# Editing an antibody Fv against a DUF4242 domain-containing protein

The antibody covered a mostly helical surface of its target, a DUF4242 domain-containing protein. Two helical stretches, flanked by loops and a few strand residues, presented a mixture of charged and hydrophobic side chains.

Target sequence: MAERDAALPPDACVAPSNGTPPDEEDAMYVVVHHKILNPETAFPRGQALIDGTGAPDGTRVLQFYPHVDGSVVTCLWETNSVADVQAFADATLGDASVNVCYEVDTEKAFADPPAGLRPKSAPDA

Starting Fv: VH: QVQLVQSGAEVKKPGASVKVSCKGSGYTFTSSFIHWVRQAPGQRLEWIGEINPKHEFTRYNQKFKGRVTLTVDISASTAYMELSSLRSEDTAVYYCARNSDKGYGLHIWGQGTLVTVSS VL: DVVMTQSPLSLPVTPGEPASISCRSSQSLVDVFGKSYVNWYLQKPGQSPQLLIYGVSKRYSGVPDRFSGSGSGTDFTLKISRVEAEDVGVYYCMQYLHIPFTFGQGTKVEIK

Here is the predicted structure of the unmutated complex.
């Protein structure tokens, strides 16, 4: 009495594309502290970090917290690895910034939406 | 004292490749990005891409992605641009340029390398 | 790609008179800190481009004070207060906020 179980169809092989959000099973959050050593170089190059230009797949900036005097910047990233964010930031900013990354403990972290901050996509002048 | 010195002029046939060198001196080679820019006769300057010599991280103008490769040899303080599948439209002067840490953008330029693509 | 449009494309000048070159971008060049990143270059015949003005308005070392830059957002201007014979050549604006970095068409300045 051999019975055939109904097999699920094989998963289609879909090539990943640039800009695809991280797989939920692998997604993590990373905080980056930027110590800005040379703002004349770091700030225009940092626009690529904000825009995601050249970012590894699944790696993008979610939150951007510049100090009022521009001496430090803290960002929250969604990514597949801390190393991806560290490498992307270091390669993009060169010697103009010291970048320190750490993984967020998602079981202990919390985030309320602050009323006084603009969304990333808000229109600017 | 700061200089970028490029390799000499090249004449190529369509479909060939060219590799232009750019040797930096008078500064710490790994402290600056190297950019490549071309100028076809009578045309505007056109940015090709950049390389961070320290990390070998590259950003390319999408127009050239798939045909251009930027590399470095840190021990020789030399950057290279290789352009493949050449066409007559690729006839241009090719420049390397240094992106200073002082926010100048592209301020130190090589002397240019004429690449002529003709049948 | 950000398109940089220069005006005029040809500028005959009399020595001692002022000259003004406009550069307009197809999109805002304002970063998250409210700053713009536009350079001006002079290319003399047979030479590499030479930096004149960086960061919109800052003169590069050794550039005479008759050169000045201004603008923000999408509109940028290079001014020469009194044109001299050595100022002839092709002037280019360049934006370096967004990749690809892009240049204007050039403005040929000549003595007339």

Every structure and every effect on binding described here was computed, not measured. Residues are numbered sequentially along each chain, rather than by an antibody scheme.

In the starting model, heavy-chain F33 and E50 met target R45, while light-chain V32, F33 and Y37 covered a hydrophobic patch formed by target F43, P44, I50, F64 and P66. Each variant was built on the baseline, the best design up to that point, and compared with it.

## 1. Heavy-chain F33Y + E50F

With heavy-chain F33Y + E50F, binding was predicted to be far poorer. Heavy-chain F33 had rested against target R45 and G94, and E50 had formed a salt bridge with that arginine. The variant could not be placed reliably on the target. Replacing a counter-charge with a bulky ring may have hurt, but neither edit was tested alone.

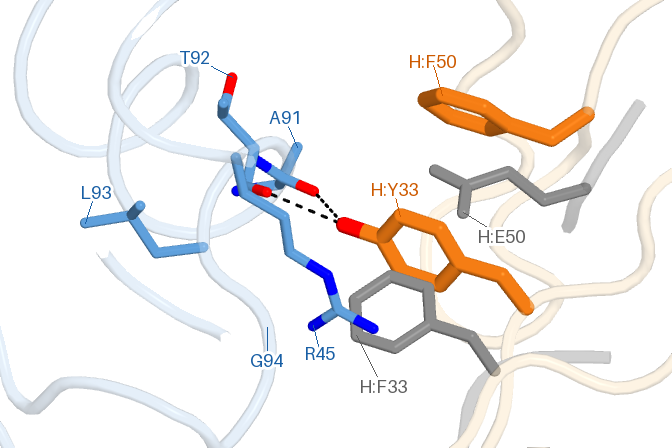
Heavy-chain F33Y + E50F near target R45 and G94, with old side chains gray, new ones orange and target residues blue. Throughout, dashed lines are the polar contacts of just the one model drawn; only those that persist from model to model count as bonds in the text.

## 2. Heavy-chain K102S + light-chain V32L

The heavy-chain K102S + light-chain V32L variant probably bound worse, according to the prediction. Heavy-chain position 102 only grazed the target before and after. Light-chain V32 had packed against target I50 and F64, whereas leucine kept only F64, suggesting that the longer side chain fitted less well.

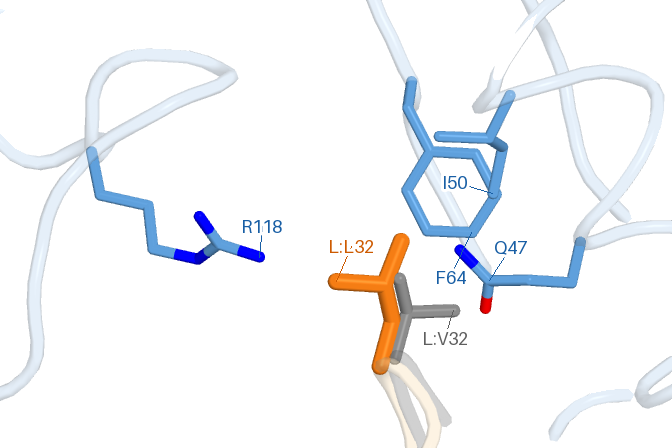
Light-chain V32L beside target Q47, I50 and F64.

## 3. Light-chain S28T + Y37K

Relative to the baseline, light-chain S28T + Y37K was predicted to be highly detrimental to binding. Light-chain S28 had made no consistent contact, while Y37 had lain against target P44. No dependable binding geometry emerged. Aromatic rings stack well on proline, so substituting a flexible, charged lysine was the likelier cause.

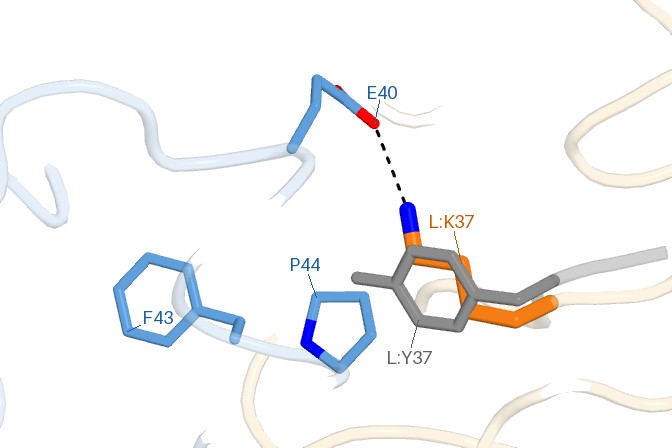
Light-chain Y37K near target E40, F43 and P44.

## 4. Heavy-chain R59S + light-chain I99H

Next came heavy-chain R59S + light-chain I99H. Predicted binding was essentially unaffected, and the baseline stayed. Serine removed a positive charge near target R45, and histidine kept the packing on target T53.

Heavy-chain G103 gained a backbone hydrogen bond to target T41, but the heavy-chain E50 salt bridge disappeared, along with some light-chain packing on target I50 and P44. Gains and losses may have cancelled.

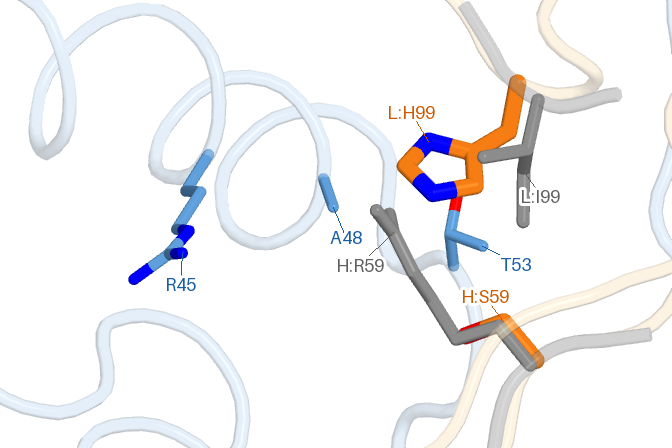
Heavy-chain R59S + light-chain I99H around target R45, A48 and T53.

## 5. Heavy-chain D101N + light-chain Y37Q

With heavy-chain D101N + light-chain Y37Q, binding was expected to be much poorer, and the complex could not be modelled with confidence. Heavy-chain D101 had made a backbone hydrogen bond to target N38, which asparagine could in principle retain. Suspicion therefore fell again on removing the light-chain ring from target P44.

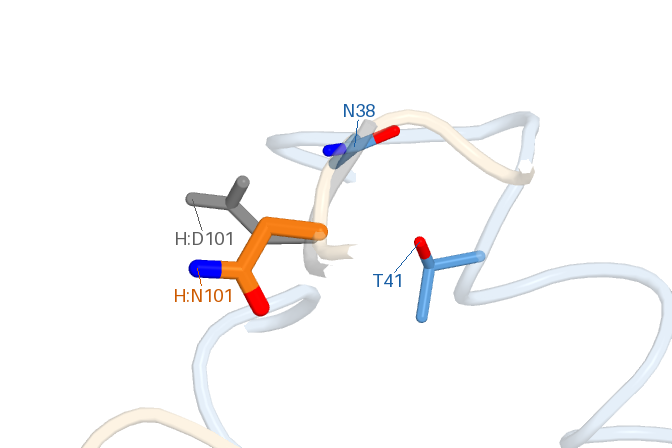
Heavy-chain D101N beside target N38 and T41.

## 6. Heavy-chain S100T + light-chain V32L

The heavy-chain S100T + light-chain V32L variant was predicted to bind worse. Threonine, like serine, only brushed target T41. Leucine this time retained both target I50 and F64, and heavy-chain G103 gained a backbone hydrogen bond to target T41. The contacts did not explain the decline, although V32L had now appeared in two setbacks.

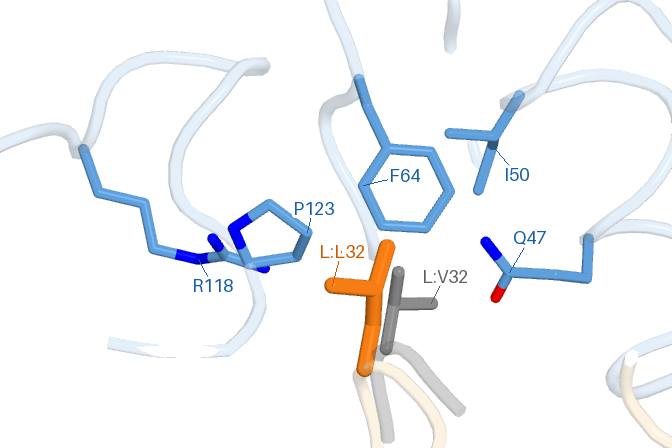
Light-chain V32L with target I50, F64 and R118.

## 7. Heavy-chain F33W + light-chain H98Q

Heavy-chain F33W + light-chain H98Q was computed to be roughly neutral for binding and was not kept. Tryptophan retained target R45 and G94 and also reached T41 and L93, while glutamine gave up faint contacts with target Q47 and D51. There seemed to be room for a larger ring, but the pair brought no net benefit.

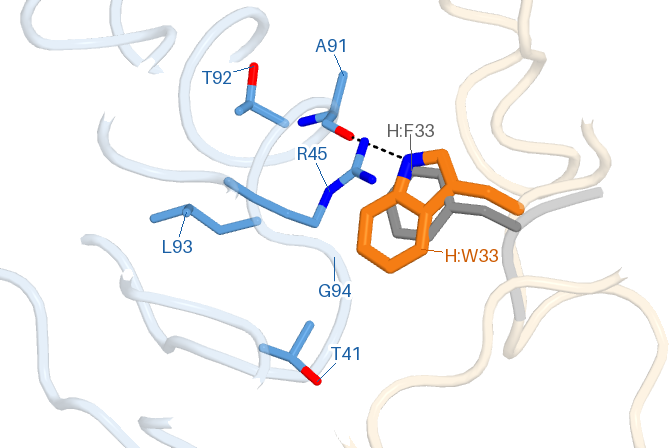
Heavy-chain F33W among target T41, R45, L93 and G94.

## 8. Heavy-chain F33S + light-chain F33R

Here heavy-chain F33S + light-chain F33R was examined. Predicted binding was diminished. Serine scarcely reached target R45, and arginine held target F43 but lost F64 and P66.

The antibody shifted, gaining heavy-chain contacts with target D95 and R45 while losing salt bridges to D95 and E40 and the hydrogen bond to N38. One or both rings probably helped seat the Fv.

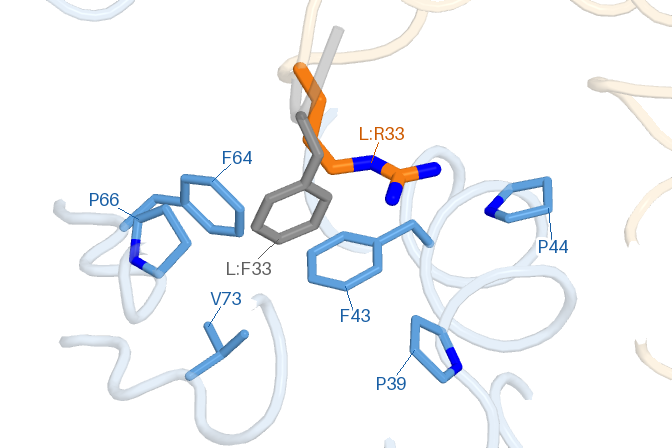
Light-chain F33R near target F43, F64 and P66.

## 9. Heavy-chain H107R + light-chain D31N

With heavy-chain H107R + light-chain D31N, modelled binding was poorer. Neither residue at heavy-chain position 107 engaged the target consistently. The light-chain asparagine still skimmed target F43 and Q47 but no longer P44, and heavy-chain G103 gained a backbone hydrogen bond to target T41. These small changes left the result unexplained.

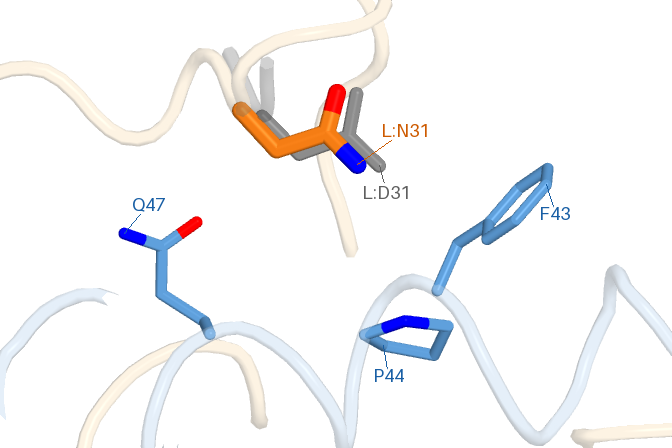
Light-chain D31N beside target F43, P44 and Q47.

## 10. Heavy-chain F57L + R59D

The heavy-chain F57L + R59D variant was expected to bind worse. Leucine still packed against target A91. Aspartate removed the like charge near target R45 but did not pair with it, merely brushing target T53 and G54.

As in variant 4, the heavy-chain E50 salt bridge vanished, hinting that R59 helped position that glutamate. New backbone hydrogen bonds to target T41 and R45 apparently did not compensate.

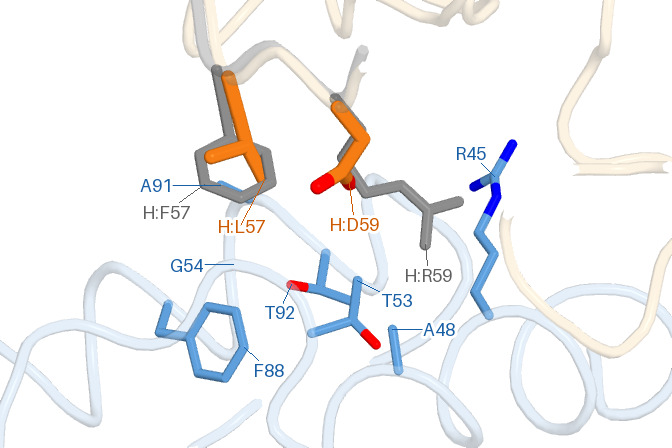
Heavy-chain F57L + R59D around target R45, T53 and A91.

## 11. Heavy-chain G103S + Y104D

Heavy-chain G103S + Y104D was predicted to benefit binding and became the baseline. Serine packed against target E40, which glycine had hardly reached. Where tyrosine had made no lasting contact, aspartate packed against target T41 and R45, with a backbone hydrogen bond to the former and a salt bridge to the latter. A second acidic partner for the arginine plausibly helped, though serine may also have contributed.

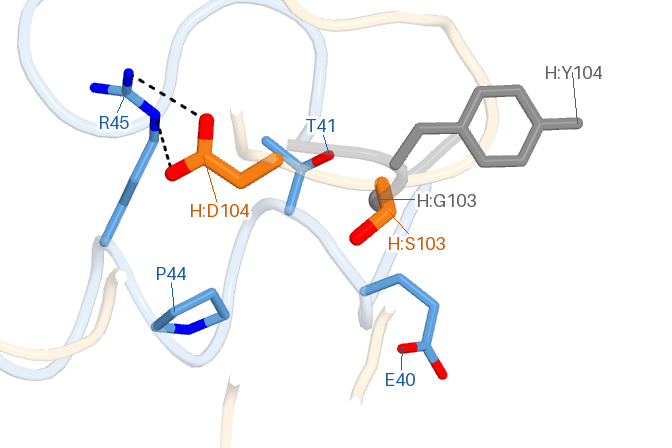
Heavy-chain G103S + Y104D near target E40, T41 and R45, with the old binder laid onto the new pose.

## 12. Heavy-chain D104N + light-chain Y96H

Heavy-chain D104N + light-chain Y96H followed, and computed binding was diminished. Asparagine still packed against target T41 but lost the backbone hydrogen bond and the contacts with target R45. Light-chain position 96 remained marginal at target P44. Because asparagine resembles aspartate in shape, the result pointed to the missing charge.

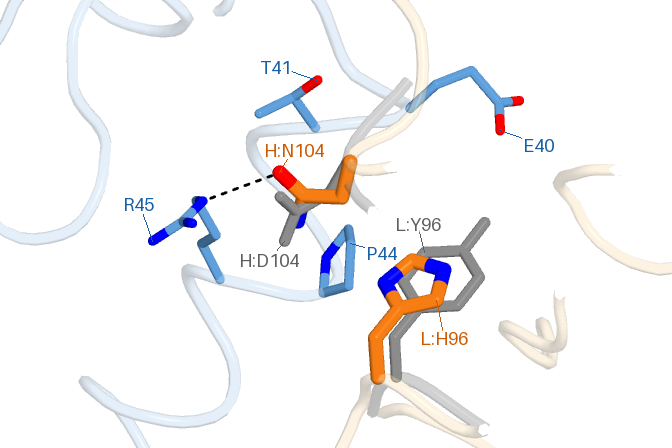
Heavy-chain D104N + light-chain Y96H around target T41, P44 and R45.

## 13. Light-chain Y96R + L97I

With light-chain Y96R + L97I, binding was predicted to be far poorer. Tyrosine had lightly touched target P44, whereas arginine brought a positive charge close to target R45. Isoleucine kept the packing on target Q47 but not P44. Repulsion and lost packing could both have contributed.

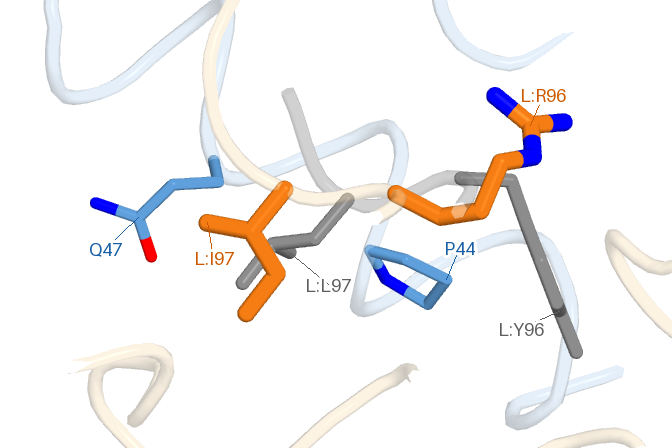
Light-chain Y96R + L97I beside target P44 and Q47.

## 14. Heavy-chain F33Q + D104S

The heavy-chain F33Q + D104S variant bound far worse in the prediction. Glutamine made only glancing contact with target R45 and G94. Serine kept the packing on target T41 but neither the hydrogen bond nor the salt bridge. Contacts around target D90, A91 and D95 also rearranged. Depriving target R45 of a ring and an acid together may explain the large drop.

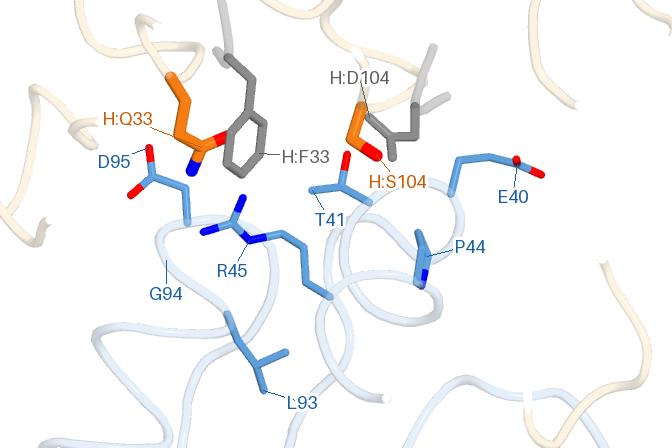
Heavy-chain F33Q + D104S among target T41, R45 and G94.

## 15. Heavy-chain D104S + light-chain D31N

Relative to the baseline, heavy-chain D104S + light-chain D31N was predicted to be detrimental. Serine again retained only the packing on target T41. Asparagine kept faint contacts with target F43 and Q47, but neighbouring light-chain V32 lost a backbone hydrogen bond to Q47. Both edits had featured in earlier setbacks, so neither could take sole blame.

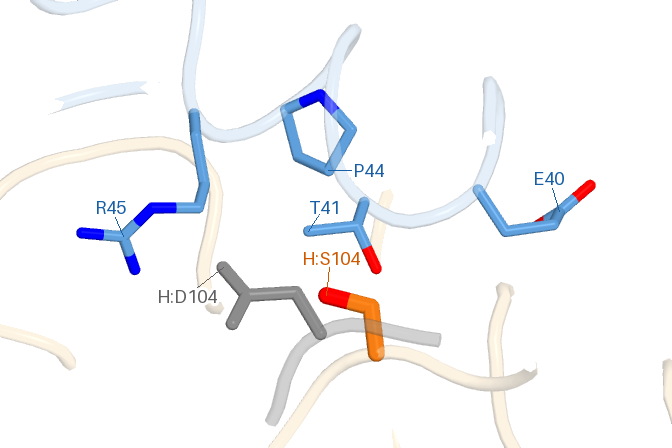
Heavy-chain D104S near target T41 and R45.

## 16. Light-chain F33Y + Y37W

Here light-chain F33Y + Y37W was examined. Predicted binding was enhanced, and both edits were kept. The new tyrosine preserved the packing on target F43, F64 and P66. Tryptophan covered target E40 and F43 as well as P44, and light-chain Y54 and K58 also settled against E40. The broader ring plausibly suited this helix better, though its effect was not isolated.

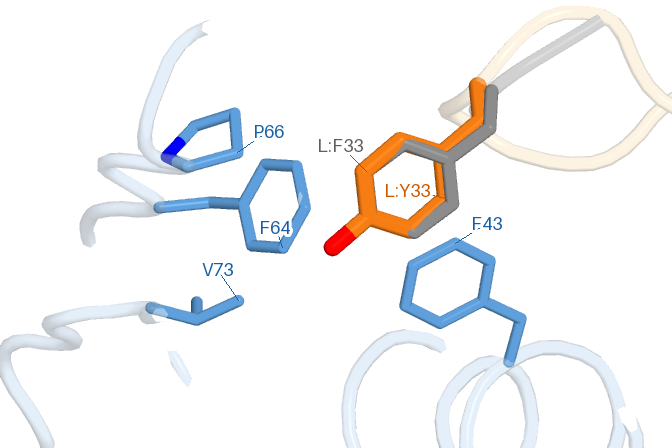
Light-chain F33Y with target F43, F64, P66 and V73.

## The resulting design

Variant 16 was the best overall, carrying heavy-chain G103S + Y104D and light-chain F33Y + Y37W. Its interface was modelled with confidence, and its predicted binding was far better than that of the starting Fv.

Final Fv: VH: QVQLVQSGAEVKKPGASVKVSCKGSGYTFTSSFIHWVRQAPGQRLEWIGEINPKHEFTRYNQKFKGRVTLTVDISASTAYMELSSLRSEDTAVYYCARNSDKSDGLHIWGQGTLVTVSS VL: DVVMTQSPLSLPVTPGEPASISCRSSQSLVDVYGKSWVNWYLQKPGQSPQLLIYGVSKRYSGVPDRFSGSGSGTDFTLKISRVEAEDVGVYYCMQYLHIPFTFGQGTKVEIK

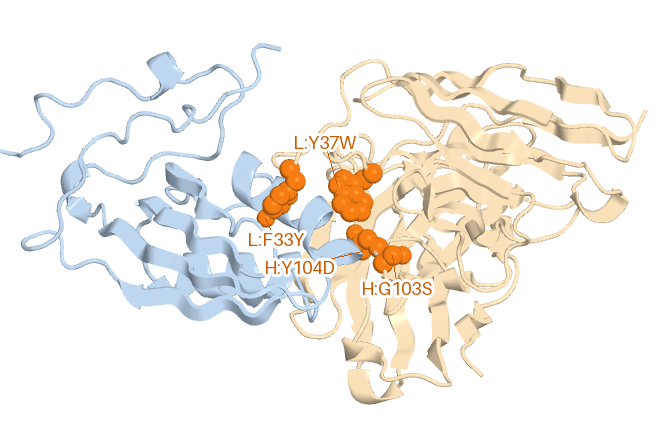
The whole final complex, with the target pale blue, the binder pale orange and side chains that differ from the start as orange spheres.

## What the predictions favored

Since the edits came in pairs, preferences at single positions remained inferences. Around target R45, the predictions favored acids at heavy-chain 50 and 104 and phenylalanine or tryptophan at heavy-chain 33, with heavy-chain S103 nearby at target T41. Over the hydrophobic patch, they favored aromatic rings at light-chain 33 and 37, best as tyrosine and tryptophan together, and a compact valine at light-chain 32.

They argued against neutralizing heavy-chain D104 or light-chain D31, lengthening light-chain V32, bringing another positive charge toward target R45, or trading the central aromatic rings for polar or charged side chains.